Antibody substitutions against an XRE family regulator

The target is an XRE family transcriptional regulator from Conexibacter: MREPSPYLSAFARTLRRQRRKQDLSQEALADASGVSAKHIGEIERENKEPGITTALRLVDGLEEPLGEFFTRVEDRLRGG

The starting Fv, with heavy (H:) and light (L:) chains each numbered sequentially: VH: EVQLQESGPSLVKPSQTLSLTCSVTGDSRTGGSWSWIRKFPGNKLEYMGYIDYKDETYYHPSLKSRISITRDTSKNQHYLQLSSVTTEDTATYYCANRRTRYWGEGTLVTVSA VL: DIVLTQSPATLSVTPGDSVSLSCRASQSVLLFLHWYQQKSHESPRLLIKYVTILNSGIPSRFSGSGSGTDFTLSINSVETEDFGMYFCQQRLGYNSTFGGGTKLEIK

A model of the two together, with the target as the first chain:
Amino acid sequence: MREPSPYLSAFARTLRRQRRKQDLSQEALADASGVSAKHIGEIERENKEPGITTALRLVDGLEEPLGEFFTRVEDRLRGG
Amino acid sequence: EVQLQESGPSLVKPSQTLSLTCSVTGDSRTGGSWSWIRKFPGNKLEYMGYIDYKDETYYHPSLKSRISITRDTSKNQHYLQLSSVTTEDTATYYCANRRTRYWGEGTLVTVSA
Amino acid sequence: DIVLTQSPATLSVTPGDSVSLSCRASQSVLLFLHWYQQKSHESPRLLIKYVTILNSGIPSRFSGSGSGTDFTLSINSVETEDFGMYFCQQRLGYNSTFGGGTKLEIK
């Protein structure tokens, strides 16, 4: 895919929003999730699509319930 | 570096309320979710509950009627209250962040007549 | 609640031995399984997060494996500083539980 999929875009923007809402640096999320800060940055810039395991660790690192996080992703996909 | 320190009484009488304070120092941008854990005689650990960055709480079901976790972000403190204690609540009490990456030193609280 | 059962309760070893500590969950915890060490008079220290990921500063002789309900902490060539209690922890959902611990002691 030459452009980020709408699914990557929705995930990445939700991730960045929830991380920043908690005043959590990318380095702190890396420590909590076991995903490198470089990889988090690439995901948030919509340059890399995370695998499912990486995505689950990131959401767990935010201390956000998986269902609530992905409800936000779905909302963003639908405009809302 | 994040450091956590528990403070409060070391001896509490049965039926009283156990009150502990956790003071957090250091700048790590680790979020605002905090927890309490206790270690019983015999080395059994119990995750008592947490308060998250939205001031929403979760408590271990066995403690739900007796426990309160609160926080004061302006003081960088969070608090545990455990009411109606019995000798079975004797334990070392630790404060920690929710993900239990950072732990306080622990404080022994003995419940005894 | 998800019950974590650790075995053995006590493991006596000579420095240089390689050992494995077991943690079994009463239901799947997916990858949300972590390991802690607690030495006498110290707070617990995070060793391994998400089953296999070594926490920063932890020696490479520690490793983790498993999935679902069965998990193992391995120590390759135990050193005298490794003596202490080892706990597994699950953080699936809102509640967290710890295993009962394994005491690693010097024979």

All structures and binding outcomes here are computed predictions, not measurements.

1. Q: Claim: the H:S28A+H:Y53F+L:L31W+L:Y50K variant and the starting design are predicted to bind about equally. True or false? A: False; predicted binding is far worse. Originally, L:Tyr50 in CDR-L2 lies against the target's Ser33, Arg57 and Asp60 and hydrogen-bonds to Asp60 and the Ala32 backbone (unprefixed residues are always the target's). Lysine gives up that ring and brings positive charge near Arg57. The variant cannot be placed reliably, so no single substitution can be blamed.

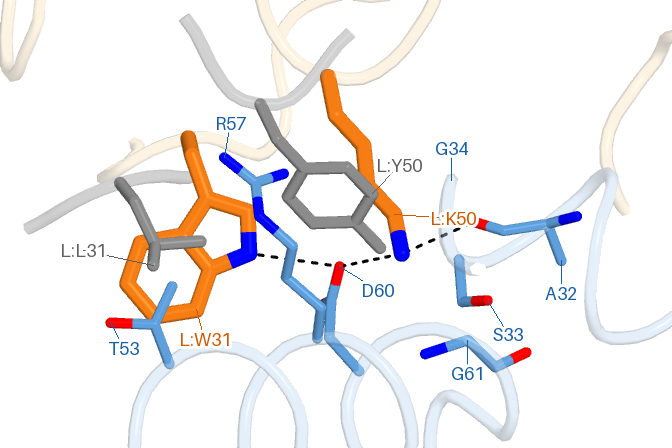
L:Y50K and L:L31W near the target's Ala32, Arg57 and Asp60, with old side chains gray, new ones orange and target residues blue. Here and below, any dashes link polar atoms that lie close in one sampled model; the discussion ignores those that don't recur across predictions.

2. Q: True or false: H:R29E+H:G31N+H:Y53I+H:R98F would boost predicted affinity. A: False; it falls sharply. In the parent sequence, H:Arg29 in CDR-H1 forms a salt bridge with Asp23, and H:Arg98 in CDR-H3 forms one with Glu63. Neither glutamate nor phenylalanine can pair with these acids, a plausible cost, though no dependable pose emerges to check it.

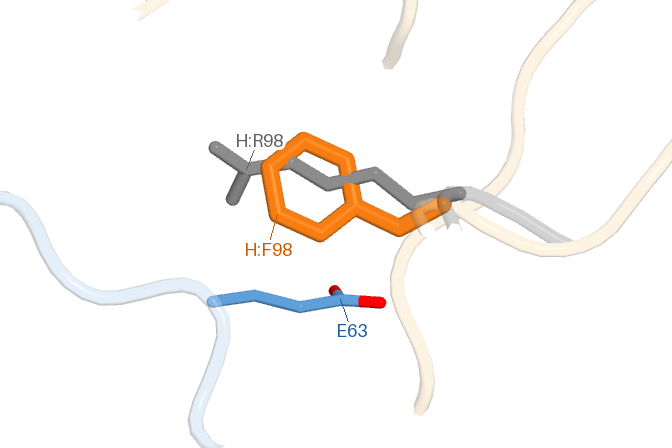
H:R98F beside Glu63, with the variant laid onto the earlier design's pose.

3. Q: Does H:S28K+L:L31F+L:G93F push predicted affinity up or down? A: Up, and this design becomes the parent sequence. In CDR-L1, L:Leu31 only grazes Thr53 and Arg57, whereas L:Phe31 rests against both and against Leu56. A broad ring suits the nonpolar parts of these helical side chains. The other two positions make no lasting contact, so the ring is the likeliest contributor, although it is not tested alone.

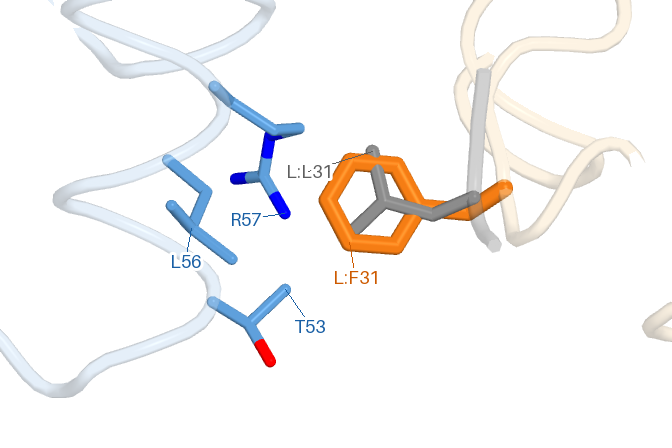
L:L31F with Thr53, Leu56 and Arg57.

4. Q: What would you expect L:V51A+L:I53V+L:L92Y to do to binding strength, if anything? A: Probably weaken it. L:Ile53 in CDR-L2 touches Gly34 and Arg57, but valine, one carbon shorter, keeps only Gly34. That lost reach may matter, though the other substitutions, both out of contact, could act indirectly.

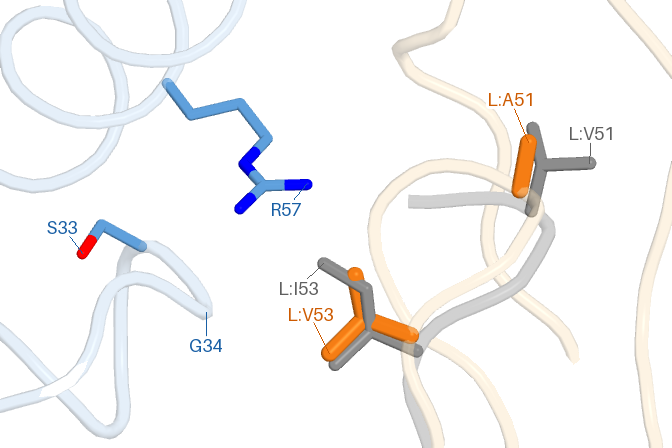
L:I53V and L:V51A with Ser33, Gly34 and Arg57.

5. Q: Is H:K28S+L:F31V+L:I53V predicted to be a poorer binder than the parent sequence? A: Yes, a poorer one. L:Val31 loses the phenylalanine's hold on Thr53, Leu56 and Arg57, and L:Val53 only brushes Gly34 and Arg57. A salt bridge appears between L:Arg91 and Asp60, but apparently cannot make up for the thinner packing around Arg57.

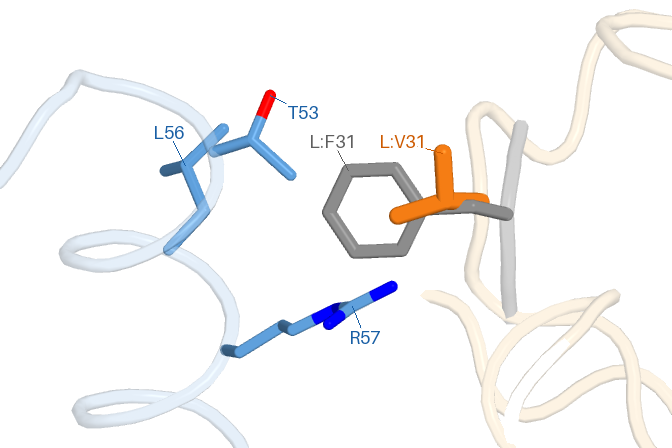
L:F31V with Thr53, Leu56 and Arg57.

6. Q: Is predicted binding gained or reduced with H:R101Y? A: Gained, and the substitution is carried forward. H:Arg101 in CDR-H3 forms a salt bridge with Asp31; tyrosine instead sits against Ala32 and hydrogen-bonds to its backbone. Nearby, H:Arg99 picks up a hydrogen bond to Gln22 and contact with Leu24, while H:Ser33 adds a backbone hydrogen bond to Glu63. This lone substitution suggests that a ring with a polar tip, which may also help seat its neighbours, can outweigh a charge pair.

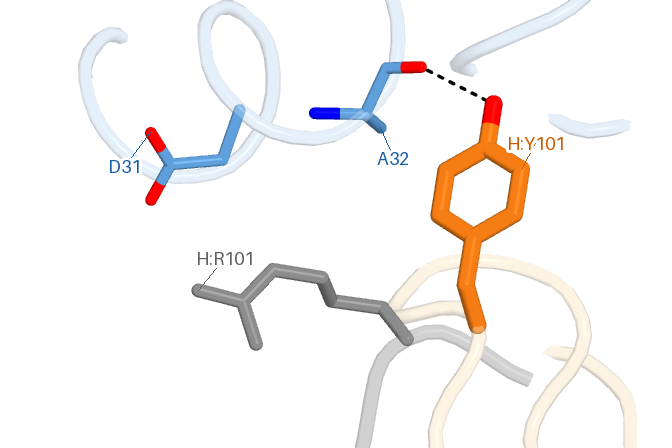
H:R101Y with Asp31 and Ala32.

7. Q: Claim: H:R29F+H:R98H+L:Y50D+L:I53Q leaves predicted binding about the same. True or false? A: False; it is much weaker, with no trustworthy pose. Aspartate replaces the L:Tyr50 ring and puts an acid where the parent sequence hydrogen-bonds to Asp60, inviting repulsion. Glutamine also makes L:53 polar beside Gly34 and Arg57. Either could hurt, but their effects cannot be separated from the heavy-chain changes.

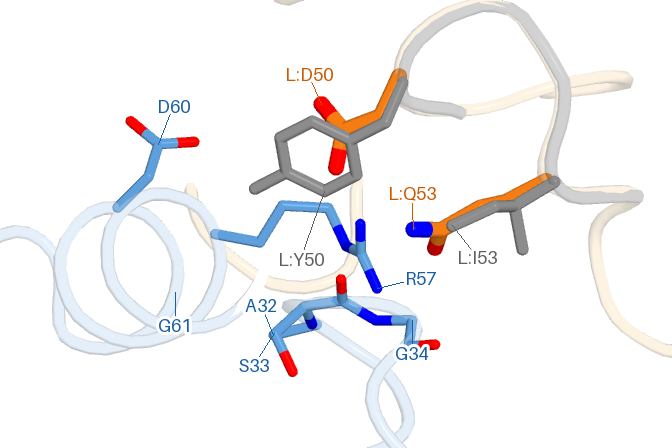
L:Y50D and L:I53Q near Gly34, Arg57 and Asp60, with the variant laid onto the earlier design's pose.

8. Q: True or false: H:G32H+H:R99H+L:F31K+L:F32Y would raise predicted affinity. A: False; it drops steeply. H:Arg99 lies along Leu24 and Ala32, hydrogen-bonds to Gln22 and the Gly61 and Leu62 backbones, and pairs with Glu63. Histidine, shorter and mostly neutral, is unlikely to do all this, and L:Lys31 trades a ring for positive charge near Arg57. These remain inferences because the variant's position is uncertain.

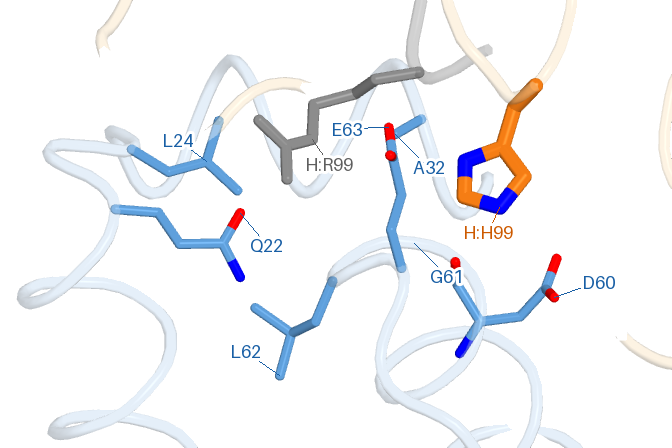
H:R99H among Gln22, Leu24, Ala32 and Glu63, with the variant laid onto the earlier design's pose.

9. Q: In your view, does H:D52S+L:T52D+L:L92F+L:Y94N move predicted affinity up or down? A: Up, giving a new parent sequence. L:Tyr94 in CDR-L3 touches Pro65, whereas none of the four new residues holds a contact with the target. Hydrogen bonds from H:Tyr53 to Glu64 and from the H:Arg99 backbone to Glu63 also disappear. The contacts do not explain this gain.

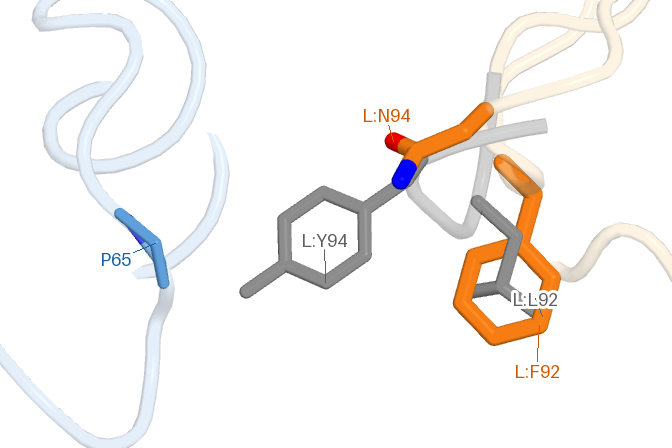
L:Y94N and L:L92F with Pro65.

10. Q: What, if anything, would you expect H:G32R+H:Y53T+H:Y101R+L:I53Y to do to binding? A: Probably weaken it greatly. The binder shifts, and H:Arg32 gains a salt bridge to Glu63, but H:Ser33 loses its hydrogen bonds there. H:Arg101 lets go of Ala32, H:Thr53 lacks tyrosine's packing against Gln22 and Glu63, and L:Tyr53 only skims Gly34. Added charge pairing seems a poor exchange for this fit.

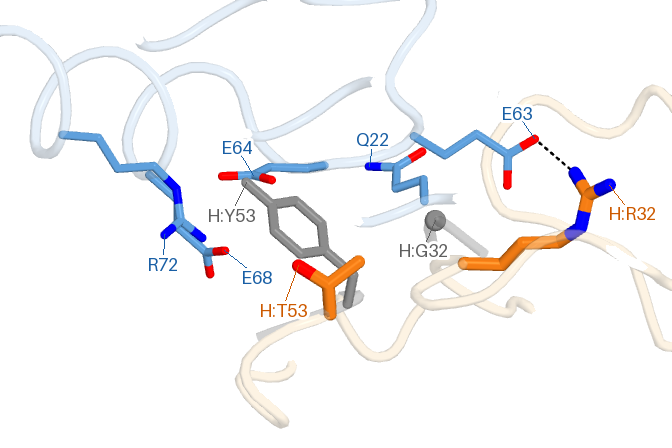
H:Y53T and H:G32R near Gln22, Glu63 and Glu64, with the old binder laid onto the new pose.

11. Q: Is H:S33R+H:R98G+L:F32I a poorer binder than the parent sequence in the predictions? A: Yes, far poorer. In the parent sequence, H:Arg98 forms a salt bridge and a hydrogen bond with Asp60, both lost with glycine. H:Arg33 keeps the backbone hydrogen bond to Glu63 but not serine's side-chain one, and H:Arg99 loses its Glu63 salt bridge. L:Ile32 still touches Asp60, so the disturbed polar network is the likelier cause.

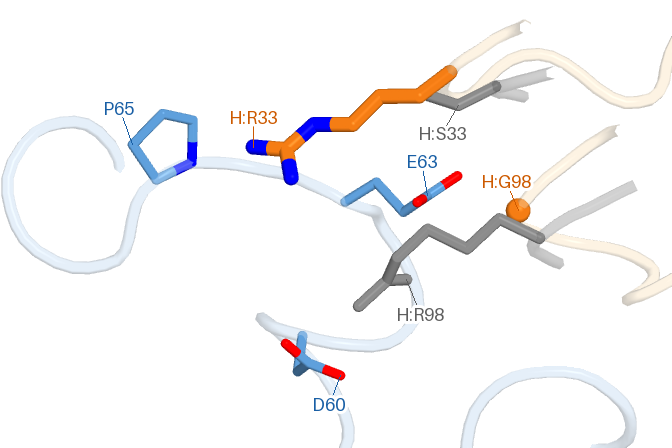
H:S33R and H:R98G with Asp60, Glu63 and Pro65.

12. Q: Is modelled binding gained or reduced with H:R98K+H:R99K+H:Y101W? A: Reduced. H:Lys99 takes over the Asp60 salt bridge from position 98, but gives up arginine's links to Gln22, Leu24, Gly61 and Leu62 and its salt bridge to Glu63. H:Trp101 packs and hydrogen-bonds at Asp31 instead of Ala32. Charge is preserved, so arginine's branched, hydrogen-bonding tip may be what matters, though tryptophan could share the blame.

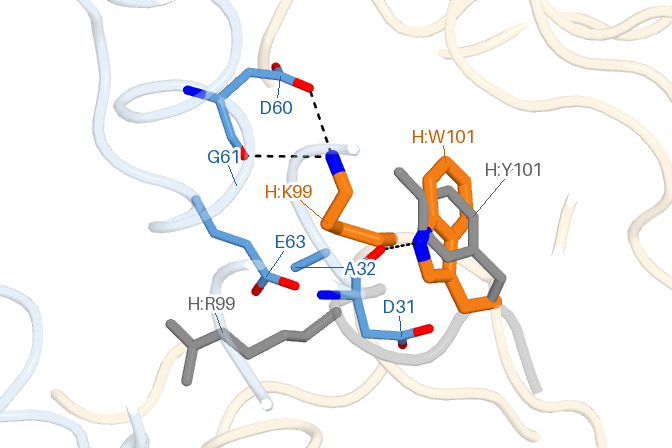
H:R99K and H:Y101W near Asp31, Ala32, Asp60 and Glu63, with the old binder laid onto the new pose.

13. Q: Claim: the H:Y101L variant and the parent sequence are predicted to bind about equally. True or false? A: False; the variant binds far worse. Leucine loses both the packing and the hydrogen bond at Ala32, and H:Ser33 loses its backbone bond to Glu63. With nothing else substituted, hydrophobicity alone appears insufficient at this position.

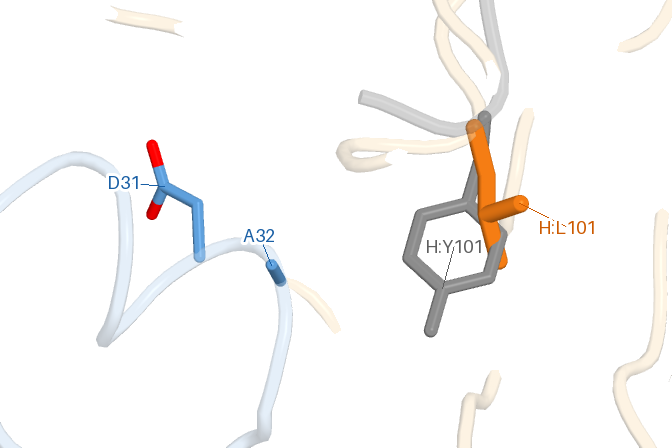
H:Y101L with Asp31 and Ala32.

14. Q: True or false: H:S33K+H:Y53F+H:Y101L+L:I53Q would boost computed affinity. A: False; it goes down a long way. Here H:Leu101 does touch Asp31 and Ala32, but its side chain cannot hydrogen-bond. H:Phe53 loses contact with Glu63, H:Lys33 replaces serine's bonds to that residue with one to its backbone, and L:Gln53 keeps Arg57 but not Gly34. Leucine alone is already costly, so the others' shares are unclear.

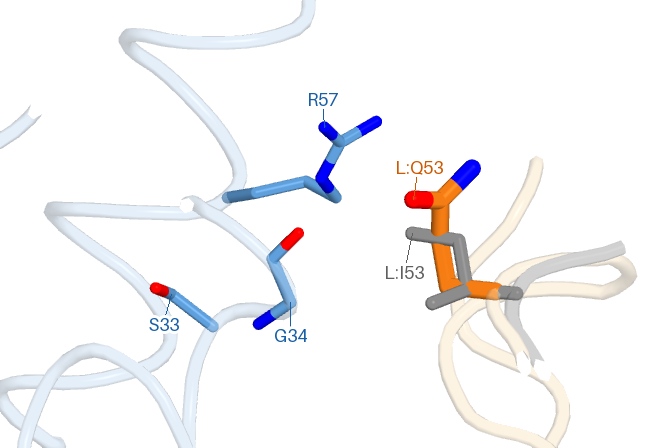
L:I53Q with Ser33, Gly34 and Arg57.

15. Q: Would you say H:Y101E pushes predicted affinity up or down? A: Down, by a large margin. Glutamate hardly reaches Asp31 or Ala32, cannot donate tyrosine's hydrogen bond, and may be repelled by Asp31. H:Arg99 also loses Gln22 and Leu24, and H:Ser33 its backbone bond to Glu63, undoing the neighbouring gains that arrive with tyrosine.

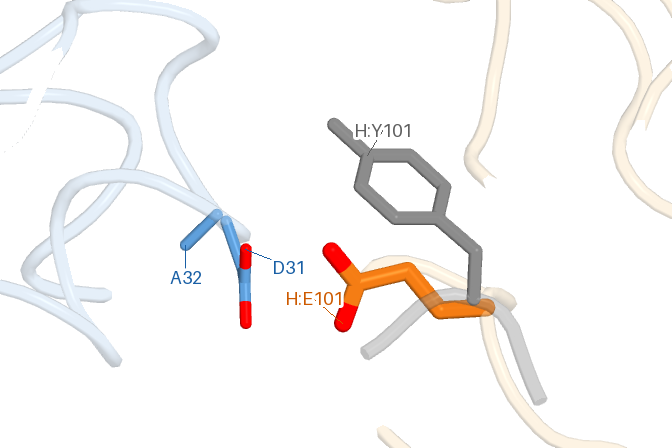
H:Y101E with Asp31 and Ala32.

The best overall is design 9, which includes the substitutions of designs 3 and 6. It has a confidently modelled interface and is predicted to bind far better than the start: VH: EVQLQESGPSLVKPSQTLSLTCSVTGDKRTGGSWSWIRKFPGNKLEYMGYISYKDETYYHPSLKSRISITRDTSKNQHYLQLSSVTTEDTATYYCANRRTYYWGEGTLVTVSA VL: DIVLTQSPATLSVTPGDSVSLSCRASQSVLFFLHWYQQKSHESPRLLIKYVDILNSGIPSRFSGSGSGTDFTLSINSVETEDFGMYFCQQRFFNNSTFGGGTKLEIK

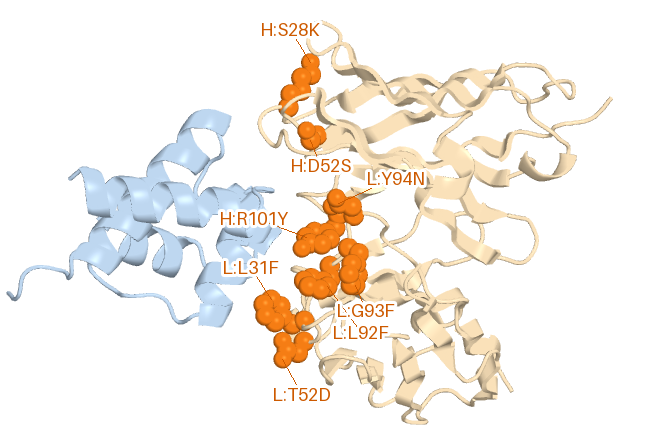
The whole final complex, with the target pale blue, the binder pale orange and side chains that differ from the start as orange spheres.

What does this target want? The clearest preference in the predictions is tyrosine at H:101, packing against Ala32 and hydrogen-bonding to its backbone; arginine, leucine and glutamate each do worse in single-substitution comparisons.

The remaining evidence comes from combined substitutions and is less certain. Around Asp60 and Glu63, the predictions favor arginines at H:98 and H:99, a small hydrogen-bonding serine at H:33, and tyrosine at H:53 against Gln22 and Glu63. Along the helical face from Thr53 to Asp60, they favor phenylalanines at L:31 and L:32, tyrosine at L:50 for both packing and a hydrogen bond, and isoleucine at L:53 to span Gly34 and Arg57.

The changes to avoid, on these predictions, are shrinking the side chains around Arg57, charging L:31 or L:50, replacing the arginines at H:98 and H:99 even with lysine, and trading close fit for an extra salt bridge.